# Tuning a nanobody against an archaeal HNH domain protein

The target is an HNH domain-containing protein from an archaeon, possibly just one domain of it: MTLKQSTTQIVNSMIDEYGFLFCQYCNRSDGPLSPPHHIIFKSERPGHPELHNVRNLILLCFECHDKFHGKIKGFTKHGMRKELIVERNLNKLFGD

The starting binder is this nanobody: QVQLVESGGGSVQAGGSLRLSCAASGRTSSIYATAWFRQAPGKERENVAVIDSEDAWTYYAESVKGRFTISRDNAKNTVYLQMNSLKPEDTAVYYCAAAEHISTNFLRPESWDYWGQGTQVTVSS

A model of the two together, with the target as the first chain:
């Protein structure tokens, strides 16, 4: 699937199932959201067929987006990302 | 501030097509998403379609899926609504709306920061 198809599927599936969007890390629904984000980056797997898989995309609130990129005191960019890679079994998805 | 101006409304026979335009001006770099809403007489304003500012995803109300297409031209700061296979129940005033953030409740008109004045679409049987 293309990035646009996968991102559209995430947004539309949440609206269809729940009637609203929420942060897929902290579950908040009371604030604005940042655009969907890759967990395993394009630079790490250039051209990989699973790069745009919905399992490798996550919708985050701005606070969790900042945590993901290591911009929040007490969080590193590797801690949250490692958690997501394990939780979503992304290494197996990518054939690692 | 952001200003939105709709154009392209008019009258058409059922089965016909119209293309609406929403031209944005002012501080357009702050826009995160743009939507079309519509309001028929005696009804509440309802979401028709949404597009994010980077064309990364879209949303369509069920009643228009497969018939309407939202798109954007960033060079012109303009969002379009291509309306095909029009039905009399599509008759409404169509409003363009923009928001500075993706709201969790983007189907609600209250989640949108800026609004155009609206353009009338009339579909006759």
């Amino acid at each position: 699937m293309t990035l646009k198809q996968s991102t559209t599927q995430i947004v539309n599936s949440m609206i269809d199932e729940y009637g609203f969007l929420f942060c897929q890390y902290c579950n908040r629904s009371d604030g604005p959201l940042s655009p969907p984000h890759h967990i395993i980056f394009k630079s790490e797997r250039p051209g990989h067929p699973e790069l745009h898989n919905v399992r490798n995309l996550i919708l985050l609130c701005f606070e969790c987006h900042d945590k993901f990129h290591g911009k929040i005191k007490g969080f590193t960019k590797h801690g949250m990302r490692k958690e997501l890679i394990v939780e979503r079994n992304l290494n197996k998805l990518f054939g690692d | 501030q952001v200003q939105l101006v709709e154009s392209g409304g008019g009258s058409v026979q059922a089965g016909g097509s119209l293309r609406l335009s929403c031209a944005a001006s002012g501080r357009t770099s702050s826009i995160y998403a743009t939507a079309w809403f519509r309001q028929a007489p005696g009804k509440e304003r309802e979401n028709v379609a949404v597009i994010d500012s980077e064309d990364a995803w879209t949303y369509y109300a069920e009643s228009v899926k497969g018939r309407f297409t939202i798109s954007r031209d960033n060079a012109k700061n303009t969002v379009y609504l291509q309306m095909n296979s029009l039905k009399p129940e599509d008759t409404a005033v169509y409003y363009c709306a923009a928001a500075e953030h993706i709201s969790t409740n983007f189907l609600r008109p209250e989640s949108w920061d800026y609004w155009g004045q609206g353009t009338q679409v009339t579909v006759s049987s």

Residues are numbered sequentially along each chain, not by an antibody scheme. Nobody has measured binding here, so every structure and outcome is a computed prediction.

The target site combines a helix, running through Lys4, Thr7, Thr8, Val11, Asn12 and Ile15, with loops that carry Leu21 and the stretch from Ser29 to Pro36. The nanobody's CDR2 loop meets the helix, where its Asp55 forms a salt bridge with target Lys4. Its CDR3 loop pairs backbone to backbone with target Leu21 and Leu33.

## Step 1: N105Y

N105Y, in CDR3, leaves predicted affinity about the same. Binder Asn105 only grazes target Phe20, whereas tyrosine rests against it. Two aromatic rings are natural partners, but this pairing brings no clear benefit, and the starting design remains the running best.

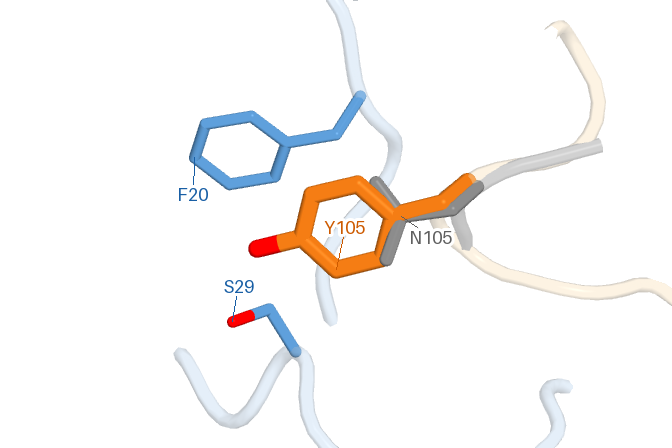
N105Y near target Phe20 and Ser29, with the old side chain in gray, the new one in orange and target residues in blue. These views use one predicted model apiece and draw its polar contacts as dashes; the description keeps to bonds found in a majority of the models.

## Step 2: W57Y

W57Y, in CDR2, is a large predicted loss and is dropped. Binder Trp57 lies across Thr7, Thr8 and Val11 of the target helix. With tyrosine, the nanobody cannot be placed reliably, so its new contacts are unknown. The smaller ring probably cannot cover the same surface.

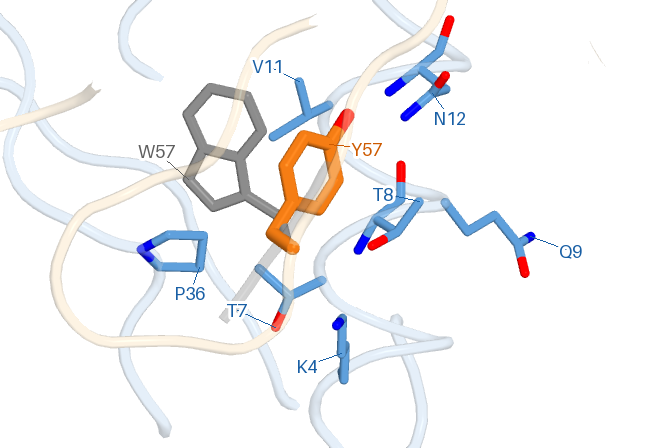
W57Y laid onto the earlier design's pose, beside target Thr7, Thr8 and Val11.

## Step 3: Y32L and I102V

Together, Y32L and I102V rank about level with the running best, and neither is kept. In CDR1, leucine gives up Tyr32's faint contact with target Leu33 and Phe62. In CDR3, valine lacks Ile102's backbone hydrogen bond to target Leu33 and only skims that area. Those contacts appear dispensable here.

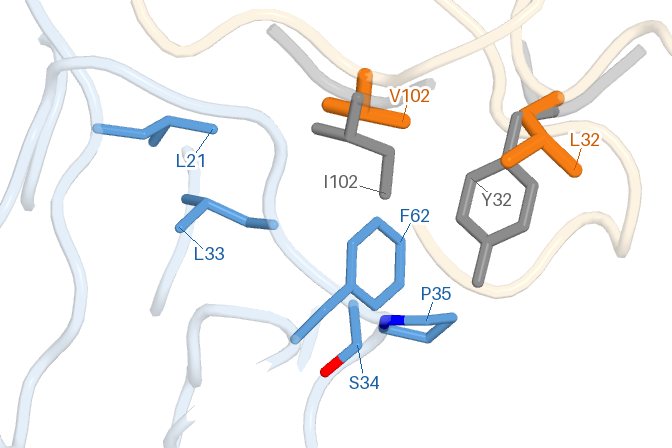
Y32L and I102V among target Leu21, Leu33, Pro35 and Phe62.

## Step 4: Y59F and F106W

The pair Y59F and F106W is computed to be unfavorable and is discarded. Binder Tyr59 leans on target Ile15, while binder Phe106 sits on the hydrophobic patch of Val11, Ile15 and Leu21. The variant has no dependable binding geometry. Tryptophan may be too bulky, or the tyrosine hydroxyl may matter, but the two effects cannot be separated.

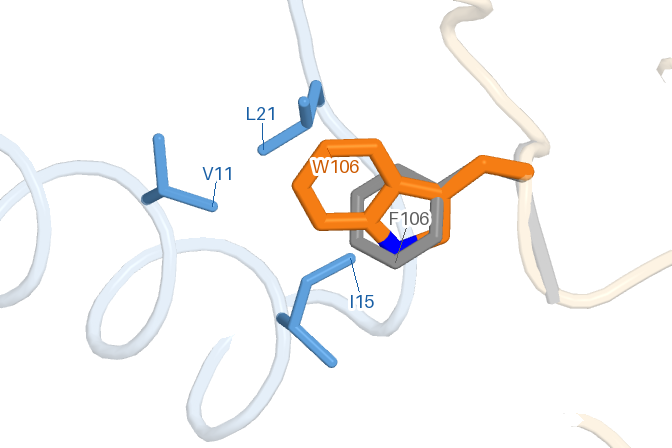
F106W with target Val11, Ile15 and Leu21.

## Step 5: A56L

A56L, in CDR2, is expected to enhance affinity greatly. Binder Ala56 hardly reaches the start of the target helix, whereas leucine settles against target Leu3. Burying two hydrophobic side chains together likely explains the gain. This variant becomes the running best.

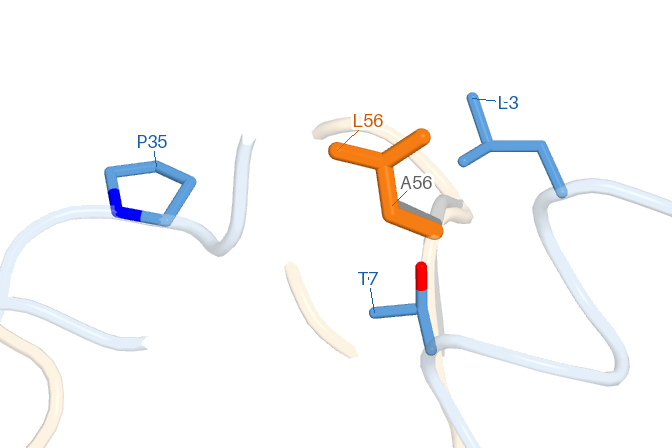
A56L beside target Leu3, Thr7 and Pro35.

## Step 6: Y32D and S103G

Predicted affinity hardly moves with Y32D and S103G, so both are left behind. In the running best, binder Tyr32 rests on target Pro35 and binder Ser103 brushes target Leu21. Neither replacement holds a lasting contact, and the backbone bond from binder Ile102 to target Leu33 disappears too. The contacts do not explain why this costs so little.

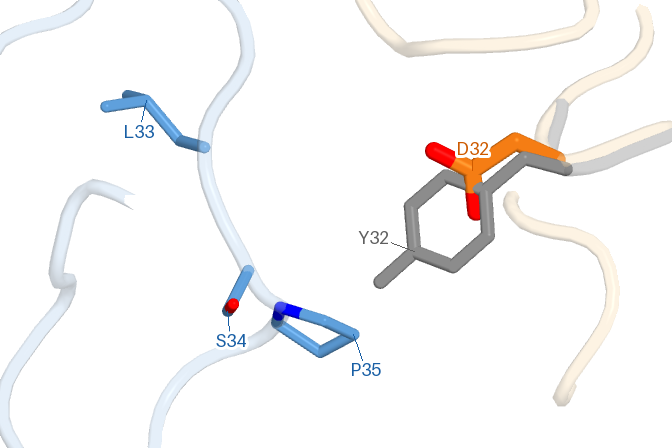
Y32D near target Leu33, Ser34 and Pro35.

## Step 7: T58D

T58D is computed to be neutral and is not adopted. Aspartate keeps binder Thr58's backbone hydrogen bonds to target Thr8 and Asn12, and adds a salt bridge to target Lys4. That attraction may only just repay the cost of pulling water away from the charges.

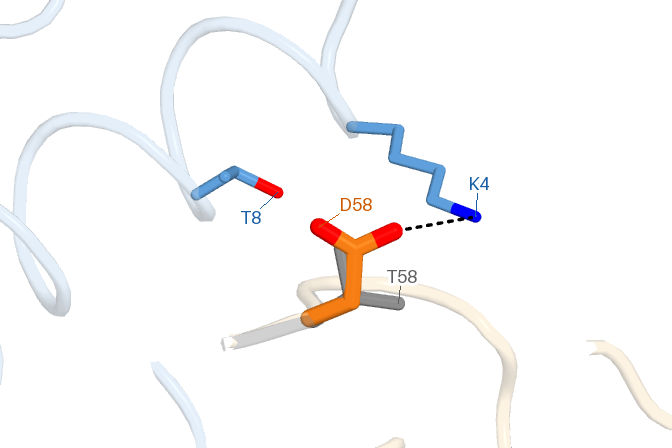
T58D with target Lys4 and Thr8.

## Step 8: L56Q and T58D

Combining L56Q with T58D lowers predicted affinity, and the running best stands. Binder Asp58 again pairs with target Lys4, but Gln56 makes only glancing contacts where leucine nestled against target Leu3. Since T58D alone is neutral, the likely cause is polar glutamine facing a hydrophobic partner.

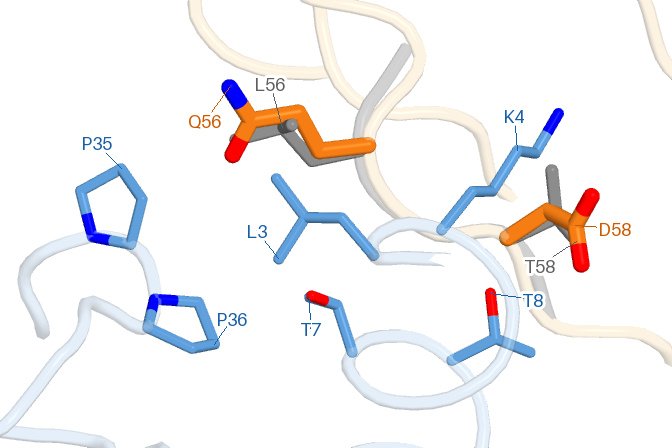
L56Q and T58D alongside target Leu3, Lys4, Thr7 and Thr8.

## Step 9: Y32F

Y32F makes no appreciable difference to the ranking and is set aside. Without the hydroxyl, the binder's ring no longer stays against target Pro35. This CDR1 contact again seems to contribute little.

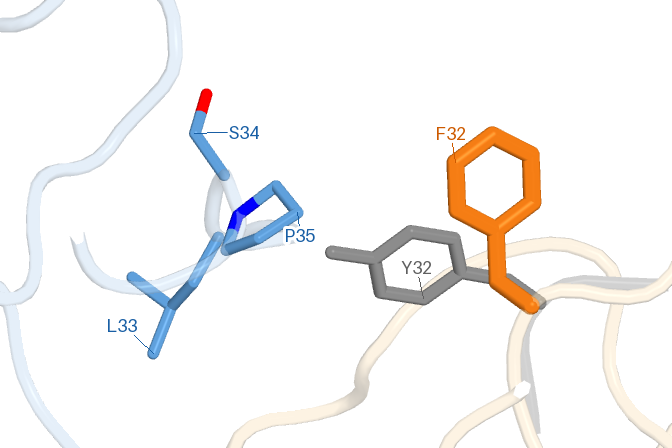
Y32F next to target Leu33, Ser34 and Pro35.

## Step 10: L56W and T58Q

With L56W and T58Q, the design ranks far lower, and neither is retained. Binder Trp56 leaves target Leu3 for Pro35 and Pro36, and its backbone bonds to target Thr7. Binder Gln58 keeps the backbone bonds of threonine and leans on target Lys4. New contacts evidently do not guarantee a better prediction. Losing the Leu3 contact is a plausible cause, though neither mutation is tested alone.

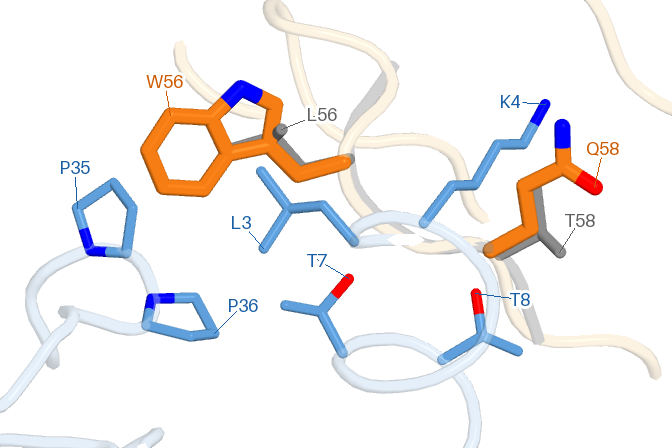
L56W and T58Q amid target Leu3, Lys4, Thr7, Pro35 and Pro36.

## Step 11: N105Q

N105Q brings a predicted gain and joins the running best. Where binder Asn105 brushed target Phe20, glutamine hydrogen-bonds to the backbone of target Ser29. Next door, binder Thr104 gains hydrogen bonds to the backbone of target Gly31. The extra methylene probably lets the amide reach this loop and helps seat CDR3 against it.

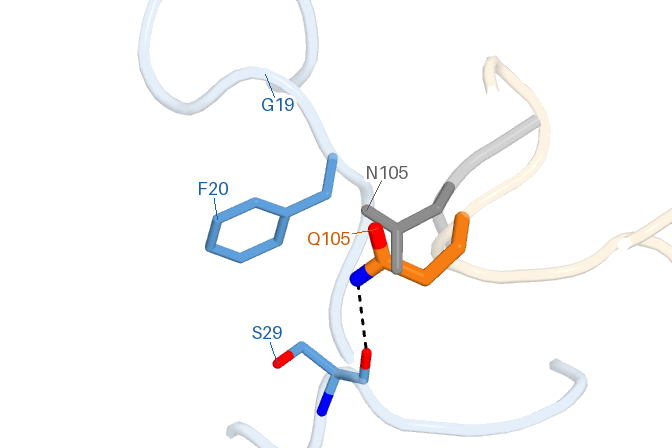
N105Q near target Gly19, Phe20 and Ser29.

## Step 12: S103T

S103T is expected to reduce affinity, so serine stays. Binder Ser103 lightly touches target Leu21, Gly31 and Pro32, while threonine presses on Gly31. Elsewhere, binder Lys65 gains a salt bridge to target Asp16, and binder Thr104 meets target Asp30. These additions do not account for the loss, though a branched side chain might strain the loop.

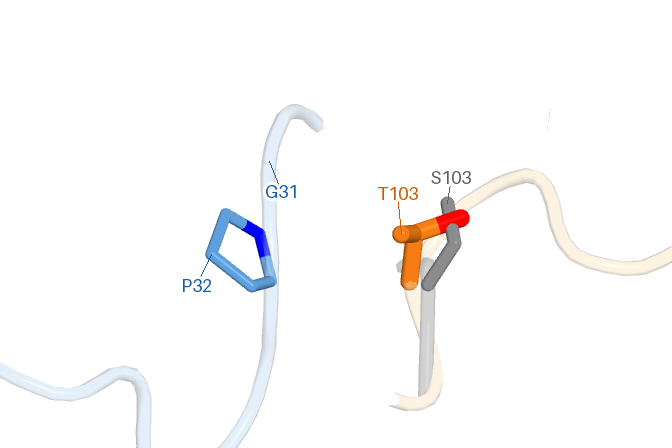
S103T beside target Gly31 and Pro32.

## Step 13: D55N

D55N ranks about the same as the running best and is not carried forward. Binder Asp55 lies against target Lys4 and forms a salt bridge with it, whereas asparagine offers a hydrogen bond. A neutral polar partner apparently serves this lysine about as well.

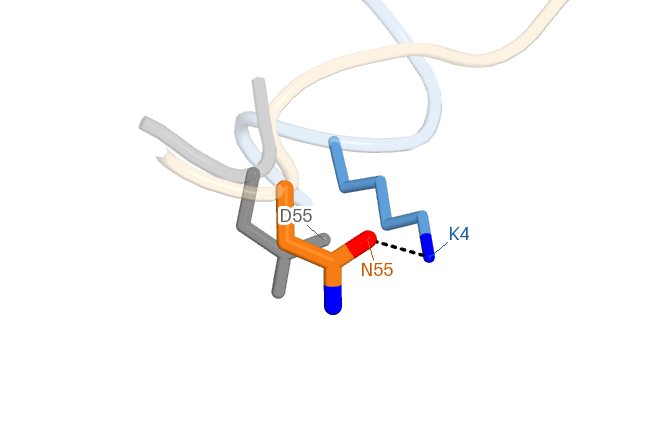
D55N with target Lys4.

## Step 14: L56M

Predicted affinity is essentially unchanged by L56M, and leucine is retained. Both side chains sit against target Leu3, supporting the idea that this position suits a medium-sized hydrophobic residue.

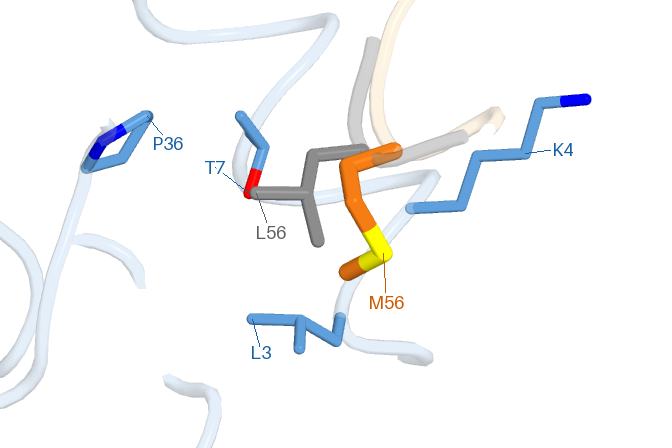
L56M among target Leu3, Lys4, Thr7 and Pro36.

## Step 15: I102K

I102K is computed to be unfavorable and is rejected. Lysine lies against target Pro32, without Ile102's backbone bond to target Leu33. Binder Leu56 loses target Leu3, and binder His101 loses target Pro32 and Phe62. Meanwhile, binder Tyr59, Lys65 and Leu107 pick up target Asn12, Asp16 and Ile15, respectively. The backbone bond was lost without penalty earlier, so a likelier cause is that a charge in hydrophobic surroundings shifts the whole interface.

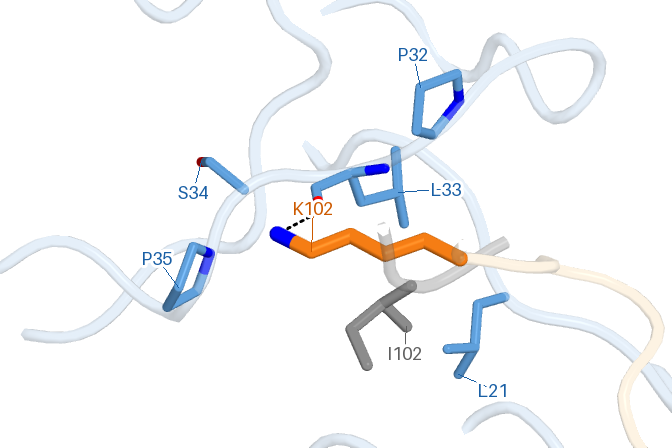
I102K near target Leu21, Pro32 and Leu33.

## Step 16: A33V and I102L

A33V and I102L together rank higher, and both enter the running best. Binder Leu102 preserves the backbone bond to target Leu33 and adds hydrophobic contact with target Leu21. Binder position 33, in CDR1, has no persistent target contact as either alanine or valine. Leucine's fit is the visible explanation, but valine could help indirectly, so the credit belongs to the pair.

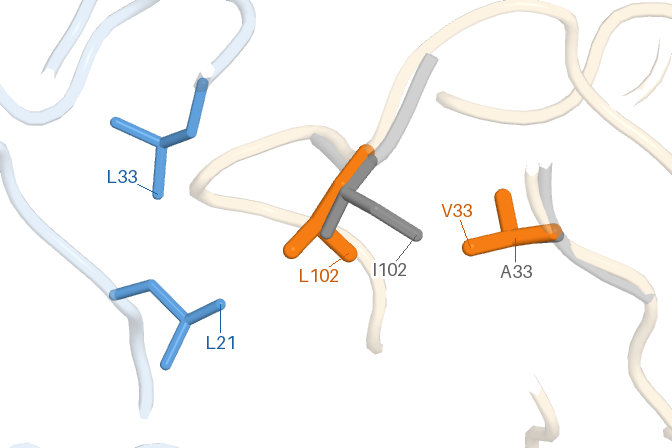
A33V and I102L with target Leu21 and Leu33.

## The final design

The overall best carries A33V, A56L, I102L and N105Q. It ranks far higher than the start, and its interface is predicted with confidence.

Its sequence is: QVQLVESGGGSVQAGGSLRLSCAASGRTSSIYVTAWFRQAPGKERENVAVIDSEDLWTYYAESVKGRFTISRDNAKNTVYLQMNSLKPEDTAVYYCAAAEHLSTQFLRPESWDYWGQGTQVTVSS

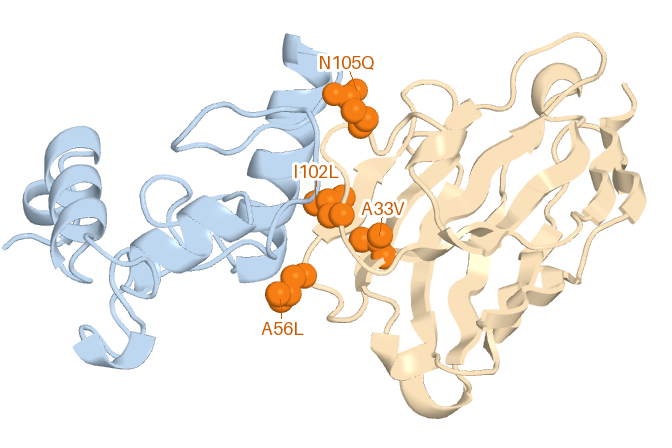
The whole final complex, with the target in pale blue, the binder in pale orange and side chains that differ from the start as orange spheres.

## What this target wants

Along the target helix, the predictions favor leucine or methionine at binder position 56, facing target Leu3, and the broad ring of Trp57 beside it. Binder position 58 bonds through its backbone and accepts threonine or aspartate, while position 55 takes aspartate or asparagine. Binder Tyr59 and Phe106 cover the patch around target Ile15 and are best kept, although they were only changed together.

Along the target loops, the predictions favor an aliphatic residue at binder position 102, with leucine alongside Val33 ranking highest. They also favor a small residue at 103, followed by Thr104 and Gln105 hydrogen-bonding to the target backbone, though Thr104 itself was never varied. Binder position 32 appears tolerant.

The predictions argue against tyrosine at 57, lysine at 102, threonine at 103 and, less directly, polar or very bulky residues at 56. An extra salt bridge to target Lys4 brings no computed benefit. This target appears to reward well-sized hydrophobic side chains and hydrogen bonds to its loop backbone.